# Fitting a minibinder to a strand edge and its neighbouring helices

How do you grip a surface that mixes backbone hydrogen-bonding groups, greasy side chains and acids? Each asks for different chemistry, and a small binder has to supply it from a single fold. Our site, a strand edge beside a helical patch, belongs to a DUF3168 domain-containing protein from Lysobacter. All structures and binding effects here are computed rather than measured, so they may be mistaken.

Here is the target: MPYQIFQWTGDPLQIPERYWASAQAVPPNGGPLIDTVRFTPFTSCIGILASSGEGEDTQIVGIHLSLMDTNDNWFDNGAVAQVMAVLQNYPDNRWIVGQTTIWEDTPTVSAAYQNLVNQIGEADYLSGDDGIYSGALNQVDELEGRYIAA

And here is our starting minibinder, 64 residues long: VSAVVWEIVRTFPGAENEEEAFRLKRLALRELRRLDEKDPEPGRYKIRVVKKDGKRDVYVLKRV

Predicted complex (target, then binder):
């Protein structure tokens, strides 16, 4: 099986490697506000963040990408297509978070990574060290990437 | 309700193609790392890539 990205049905504050999850600014049934997606801790991973909608209807997505899957399949152009399939429903406020120089400098993924960057287009980049990366809506419902060092 | 404000602190303008834009992103990341060393608060800086008039501009921004 090639590198695959799956929808996460668990806690959107603990999105594991090779999963994506969404959250919405205002829950429709009056529950607690879920305005954040957060990845399990990064070392070499990157995350893709984006949003759709406006105001209280704003939804956000986080996609957690590893360099390689558990079967030694490297991130490739097929994985790029899977990322873009998710992002077709989240056209706004795109971010790439994580240690992107690792991806630029790893020969087995660097071409696919550049393809991903080209297809994403306009984006914000937040690059720290190892740690916790997340995306959250600010007070005007705009998506912002966040980073907390380990 | 106040919004988070980002201030441009460096501009790398006018990349003609994707290869040049990628090079500008690497330069911007080097500047971001330099700025982070002077400010121990993580996540204070970001890079923004925008398309403008058929070219790409790359910015380094500081959270104010």
């Amino acid at each position: 099986m090639p590198y695959q990205i799956f929808q996460w049905t668990g806690d959107p504050l603990q999105i594991p490697e090779r999963y994506w999850a969404s959250a919405q600014a205002v829950p429709p049934n009056g529950g607690p506000l879920i305005d954040t997606v957060r990845f399990t801790p990064f070392t070499s991973c990157i995350g893709i963040l984006a949003s759709s909608g406006e105001g209280e209807d704003t939804q956000i997505v986080g996609i957690h990408l590893s360099l390689m899957d558990t079967n030694d399949n490297w991130f490739d152009n097929g994985a790029v297509a899977q990322v873009m399939a998710v992002l077709q429903n989240y056209p706004d406020n795109r971010w790439i978070v994580g240690q992107t120089t690792i991806w630029e400098d790893t020969p087995t993924v660097s071409a696919a990574y550049q393809n991903l960057v080209n297809q994403i287009g306009e984006a914000d980049y937040l690059s720290g060290d190892d740690g916790i990366y997340s995306g959250a809506l600010n007070q005007v419902d705009e998506l912002e990437g966040r980073y907390i060092a380990a | 309700v106040s919004a988070v404000v980002w201030e441009i602190v460096r501009t790398f303008p006018g990349a003609e193609n994707e290869e040049e834009a990628f090079r500008l992103k690497r330069l911007a990341l080097r500047e971001l790392r330099r700025l982070d060393e002077k400010d121990p608060e993580p996540g204070r800086y970001k890079i923004r890539v925008v398309k403008k008039d058929g070219k790409r501009d790359v910015y380094v921004l500081k959270r104010v």

The binder's second strand pairs with the target's, making backbone hydrogen bonds from I47 to target Y125 and from V49 to target A123. The binder's helix lies across the target helices next door. Each step mutates the baseline, meaning the best design so far.

## L29E

We begin with L29E, and the modelled interface deteriorates sharply. The leucine, on the binder's helix, rests against target T101; with glutamate, no reliable binding arrangement emerges. Trading a nonpolar contact for a charge near target E104 may cost more than this design can absorb. We keep leucine.

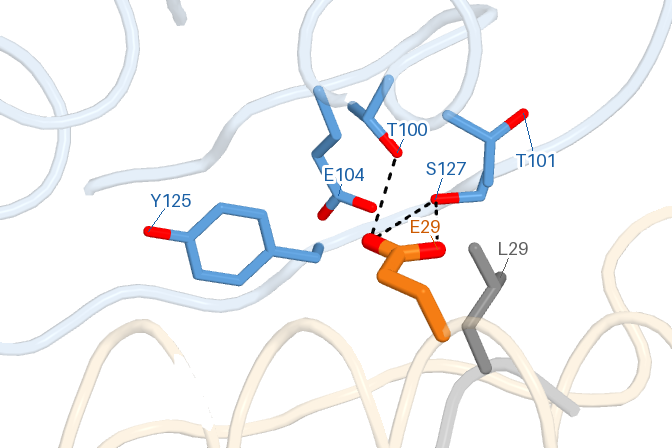
L29E near target T100, T101, E104, Y125 and S127, with the old side chain gray, the new one orange and target residues blue. The close-ups each come from a single predicted structure, whose polar contacts are dashed; a bond that most other predictions lack is treated as absent in the text.

## K25L

With K25L, the modelled interface improves. Lysine at this helix position lies against target Y125, while leucine reaches both Y125 and V117. A branched hydrocarbon probably suits that greasy patch better than a charged side chain does. K25L joins the baseline.

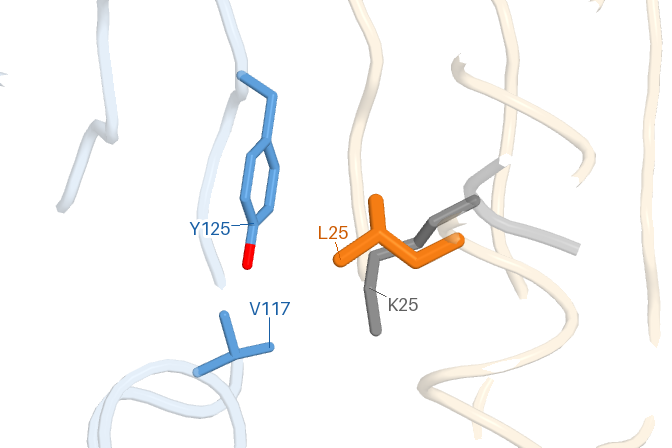
K25L beside target V117 and Y125.

## F22E

F22E makes the modelled interface deteriorate badly. The phenylalanine projects from the helix onto target Y113, Q114 and V117, whereas the glutamate variant cannot be placed with confidence. Losing the ring's broad nonpolar surface is a likely cause, and F22 stays.

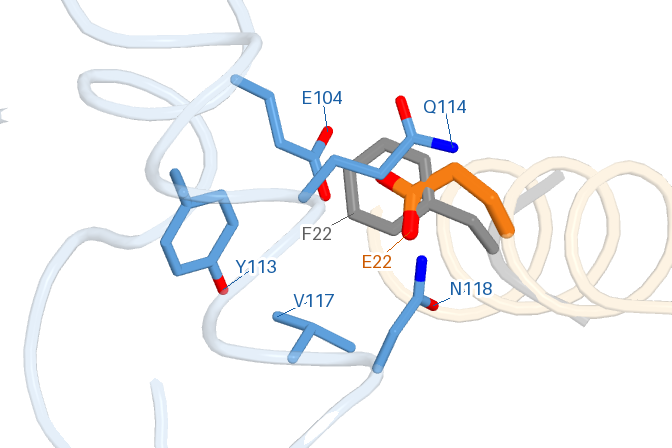
F22E, overlaid on the earlier pose, with target E104, Y113, Q114, V117 and N118.

## R34E

After R34E, the modelled interface is essentially unchanged. Neither side chain at this helix position holds a contact with the target, which may be why even a charge reversal is tolerated. The baseline keeps arginine.

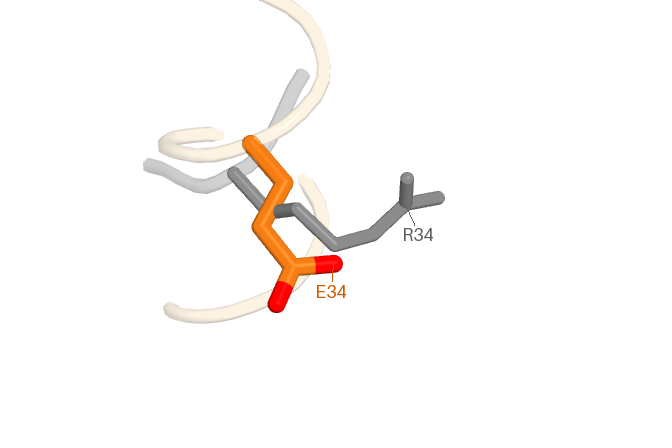
R34E, with no target residue near enough to draw.

## I47Y

Now I47Y: the modelled interface deteriorates greatly. Isoleucine does two jobs here, pairing its backbone with target Y125 and packing against that residue. The variant has no dependable pose. Tyrosine offers the same backbone groups, so I suspect its larger side chain crowds the junction between the strands. We retain isoleucine.

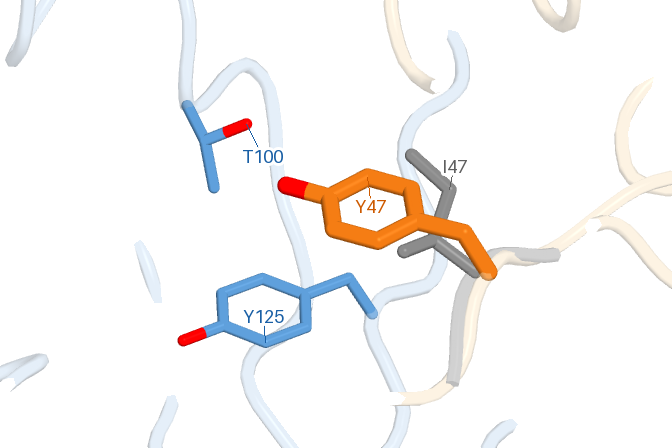
I47Y with target T100 and Y125.

## R10E

R10E leaves the modelled interface about where it was. This position on the binder's first strand makes no persistent target contact as either arginine or glutamate. The mutation is not carried forward.

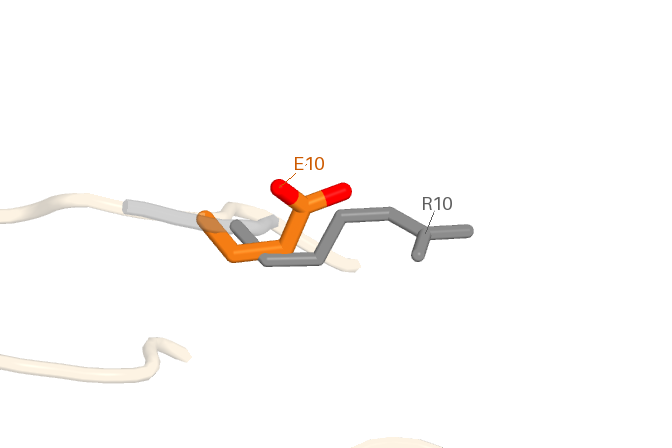
R10E, with no target residue within drawing range.

## D36A

The modelled interface deteriorates with D36A. The aspartate, on the helix, only grazes target S127. Alanine loses that touch, although binder R33 gains a hydrogen bond to S127. These contacts do not readily explain the decline. D36 remains.

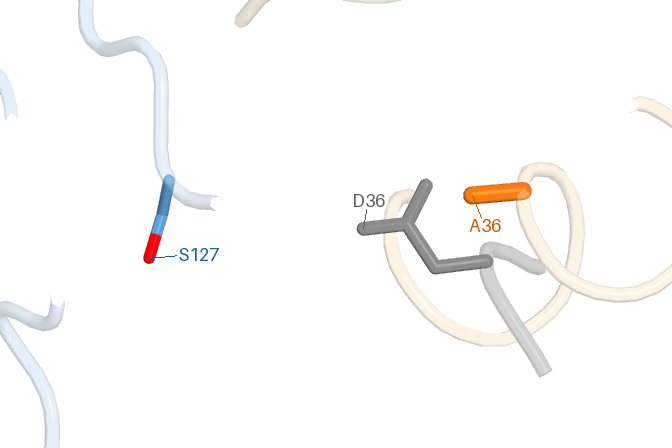
D36A near target S127.

## R33G

On making R33G, we see the modelled interface deteriorate steeply. In the baseline, this arginine hydrogen-bonds to the backbone of target G128 and forms a salt bridge with target D129. Glycine does neither, and it also tends to destabilize helices. Both effects could contribute, and we keep R33.

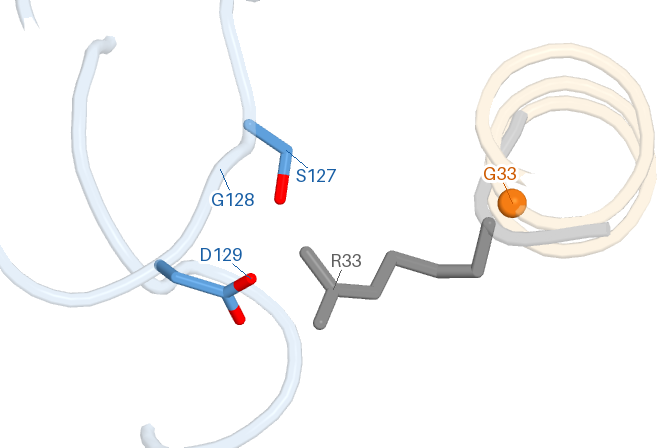
R33G with target S127, G128 and D129.

## F22K

With F22K, the modelled interface deteriorates severely. The ring's packing against target Y113, Q114 and V117 gives way to an uncertain pose. Since both charges fare poorly here, the patch seems to call for nonpolar bulk. Phenylalanine stays.

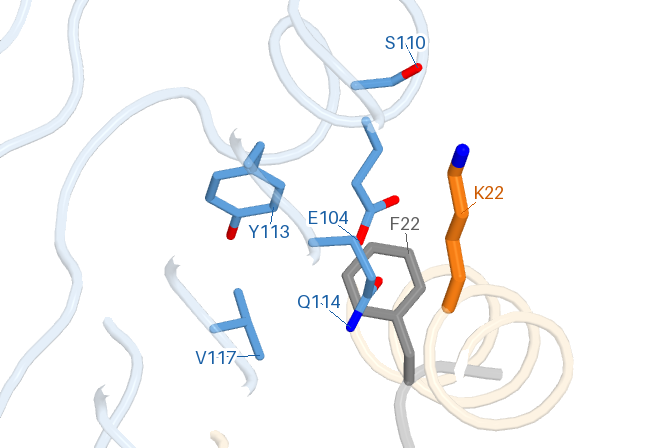
F22K among target E104, S110, Y113, Q114 and V117.

## L32Q

L32Q improves the modelled interface. Leucine at this helix position merely brushes target S127, but glutamine hydrogen-bonds to that residue's backbone. An amide can satisfy a polar group on the target loop as a hydrocarbon cannot, which plausibly explains the gain. The baseline now carries K25L+L32Q.

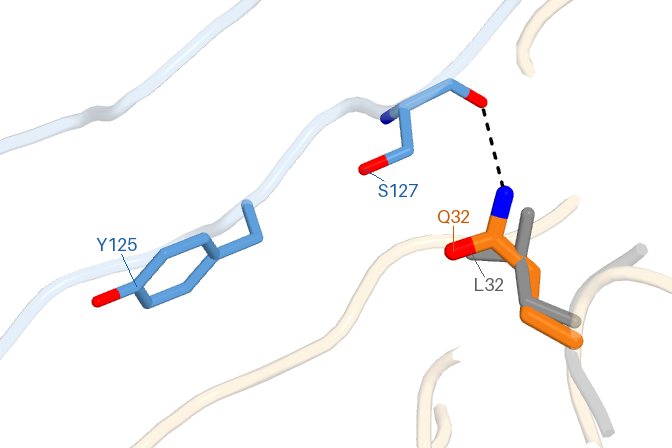
L32Q beside target Y125 and S127.

## L29E on the updated baseline

We return to L29E, and the modelled interface deteriorates by a wide margin. This time we can inspect the contacts. Glutamate keeps leucine's packing against target T101 and adds a hydrogen bond to target T100, but it sits close to target E104. In this setting, repulsion between the acids may outweigh the new bond. The baseline stands.

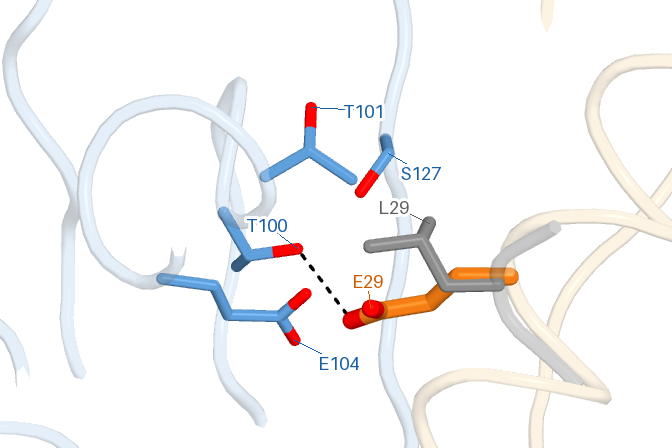
L29E with target T100, T101, E104 and S127.

## K46D

K46D causes the modelled interface to deteriorate heavily. From the pairing strand, lysine lies against target W95 and D124 and forms a salt bridge with the latter. The aspartate variant finds no convincing placement, presumably because a short acid both gives up the packing and repels D124. We keep lysine.

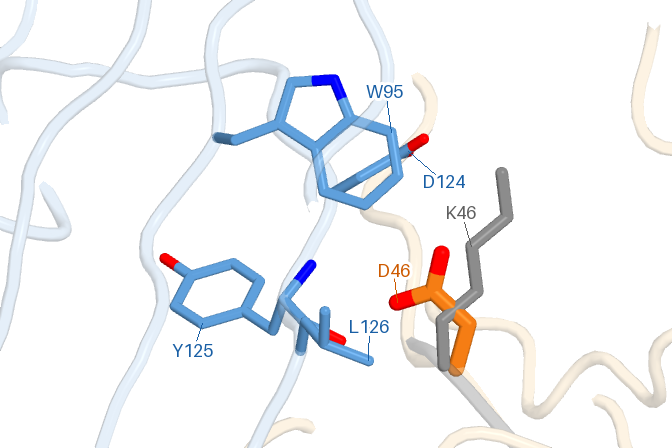
K46D, overlaid on the earlier pose, with target W95, D124, Y125 and L126.

## E18L+L25Y+L29E+R56Q

Under E18L+L25Y+L29E+R56Q, the modelled interface deteriorates drastically. Beforehand, binder E18 meets target N118, L25 meets target V117 and Y125, and L29 meets target T101. Binder R56, on the third strand, skims target N118 and G121. Afterwards, the pose is too uncertain to read. L29E has hurt on its own, but we cannot tell what the other mutations add. None is kept.

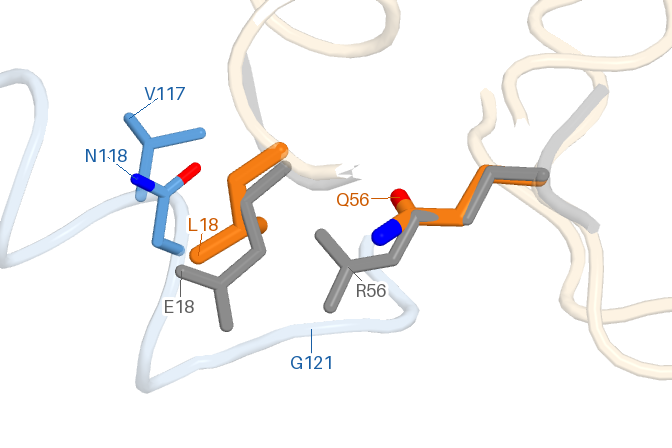
E18L and R56Q, overlaid on the earlier pose, with target V117, N118 and G121.

## R26K+Q32H+R33E+R48Q

This step combines R26K+Q32H+R33E+R48Q, and the modelled interface deteriorates sharply. In the baseline, R26 leans on target E104, Q32 bonds to the backbone of target S127, and R48 forms a salt bridge with target D124. Binder R33, whose contacts shift between models, here just grazes target T101. The variant has no trustworthy pose. Removing positive charge opposite an acidic surface is a plausible cause, though no single mutation can be blamed. We discard the set.

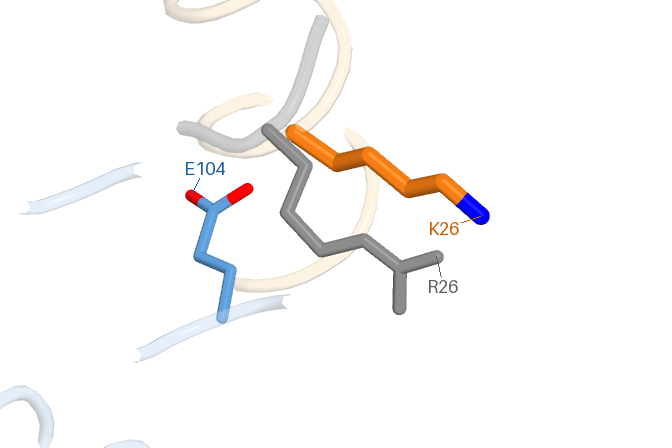
R26K, overlaid on the earlier pose, with target E104.

## I8E+L29E+G43N+R56T

With I8E+L29E+G43N+R56T, the modelled interface improves. Binder position 8, on the first strand, has no lasting target contact before or after. In a binder loop, G43 only brushes target L126 and Y147, whereas N43 packs against target R146 and hydrogen-bonds to the backbone of Y147. Binder T56 gives up arginine's faint touch on target N118 and G121, while binder K51 picks up packing against G121.

And position 29? Where leucine rested on target T101, glutamate hydrogen-bonds to target T100 and packs against target S127, still close to the like charge of E104. Perhaps the new loop contacts offset that cost, but this step isolates none of the mutations. All four enter the baseline together.

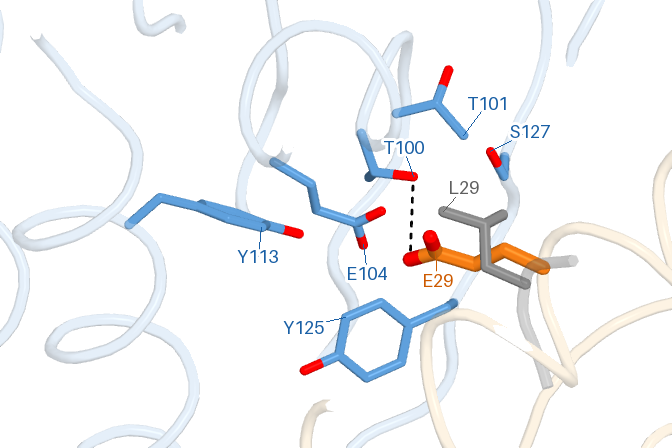
L29E with target T100, T101, E104, Y113, Y125 and S127.

## D36N

The modelled interface holds about steady with D36N. Asparagine lightly touches target S127, just as aspartate does. Taken with the alanine result, this suggests that a polar side chain of this size matters more than its charge. We stay with aspartate.

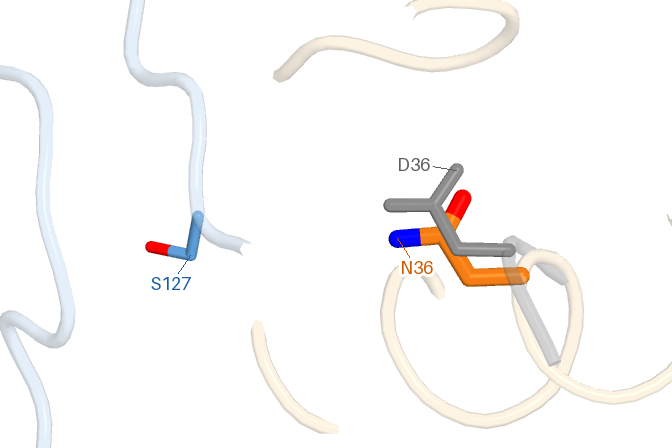
D36N near target S127.

## I8E+K25L+L29E+L32Q+G43N+R56T

The best design overall carries these six mutations, and its modelled interface improves greatly on the starting one, with a confidently predicted pose.

Here is its sequence: VSAVVWEEVRTFPGAENEEEAFRLLRLAEREQRRLDEKDPEPNRYKIRVVKKDGKTDVYVLKRV

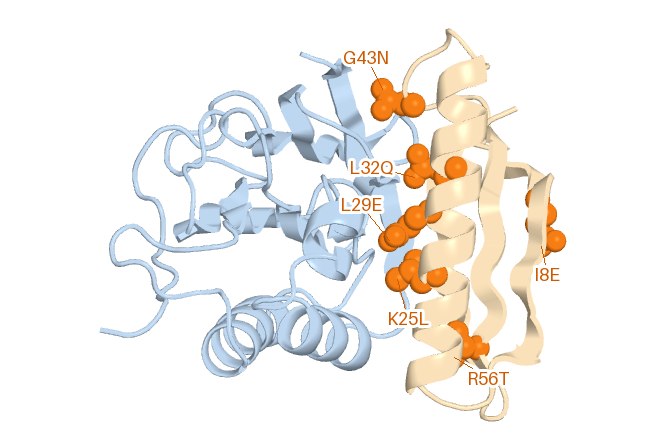
The whole final complex, with the target pale blue, the binder pale orange and side chains that differ from the start shown as orange spheres.

So what does this target want? The predictions favor a binder strand paired through I47 and V49 with target Y125 and A123, with positive K46 and R48 beside target D124. On the helix, they favor an aromatic ring at 22 and a leucine at 25, covering the patch around target Y113, V117 and Y125.

Around that core, they favor polar partners: R26 for target E104 and D105, Q32 for the backbone of target S127, R33 for target G128 and D129, and aspartate or asparagine at binder position 36. Binder N43 reaches the backbone of target Y147, though its benefit is untested alone.

The predictions argue against a charge at binder position 22, tyrosine at 47, aspartate at 46, glycine at 33 and alanine at 36. At position 29, leucine is the safer choice: glutamate faces a target acid and fares well in only one combination, so it has to be judged together with the mutations that accompany it.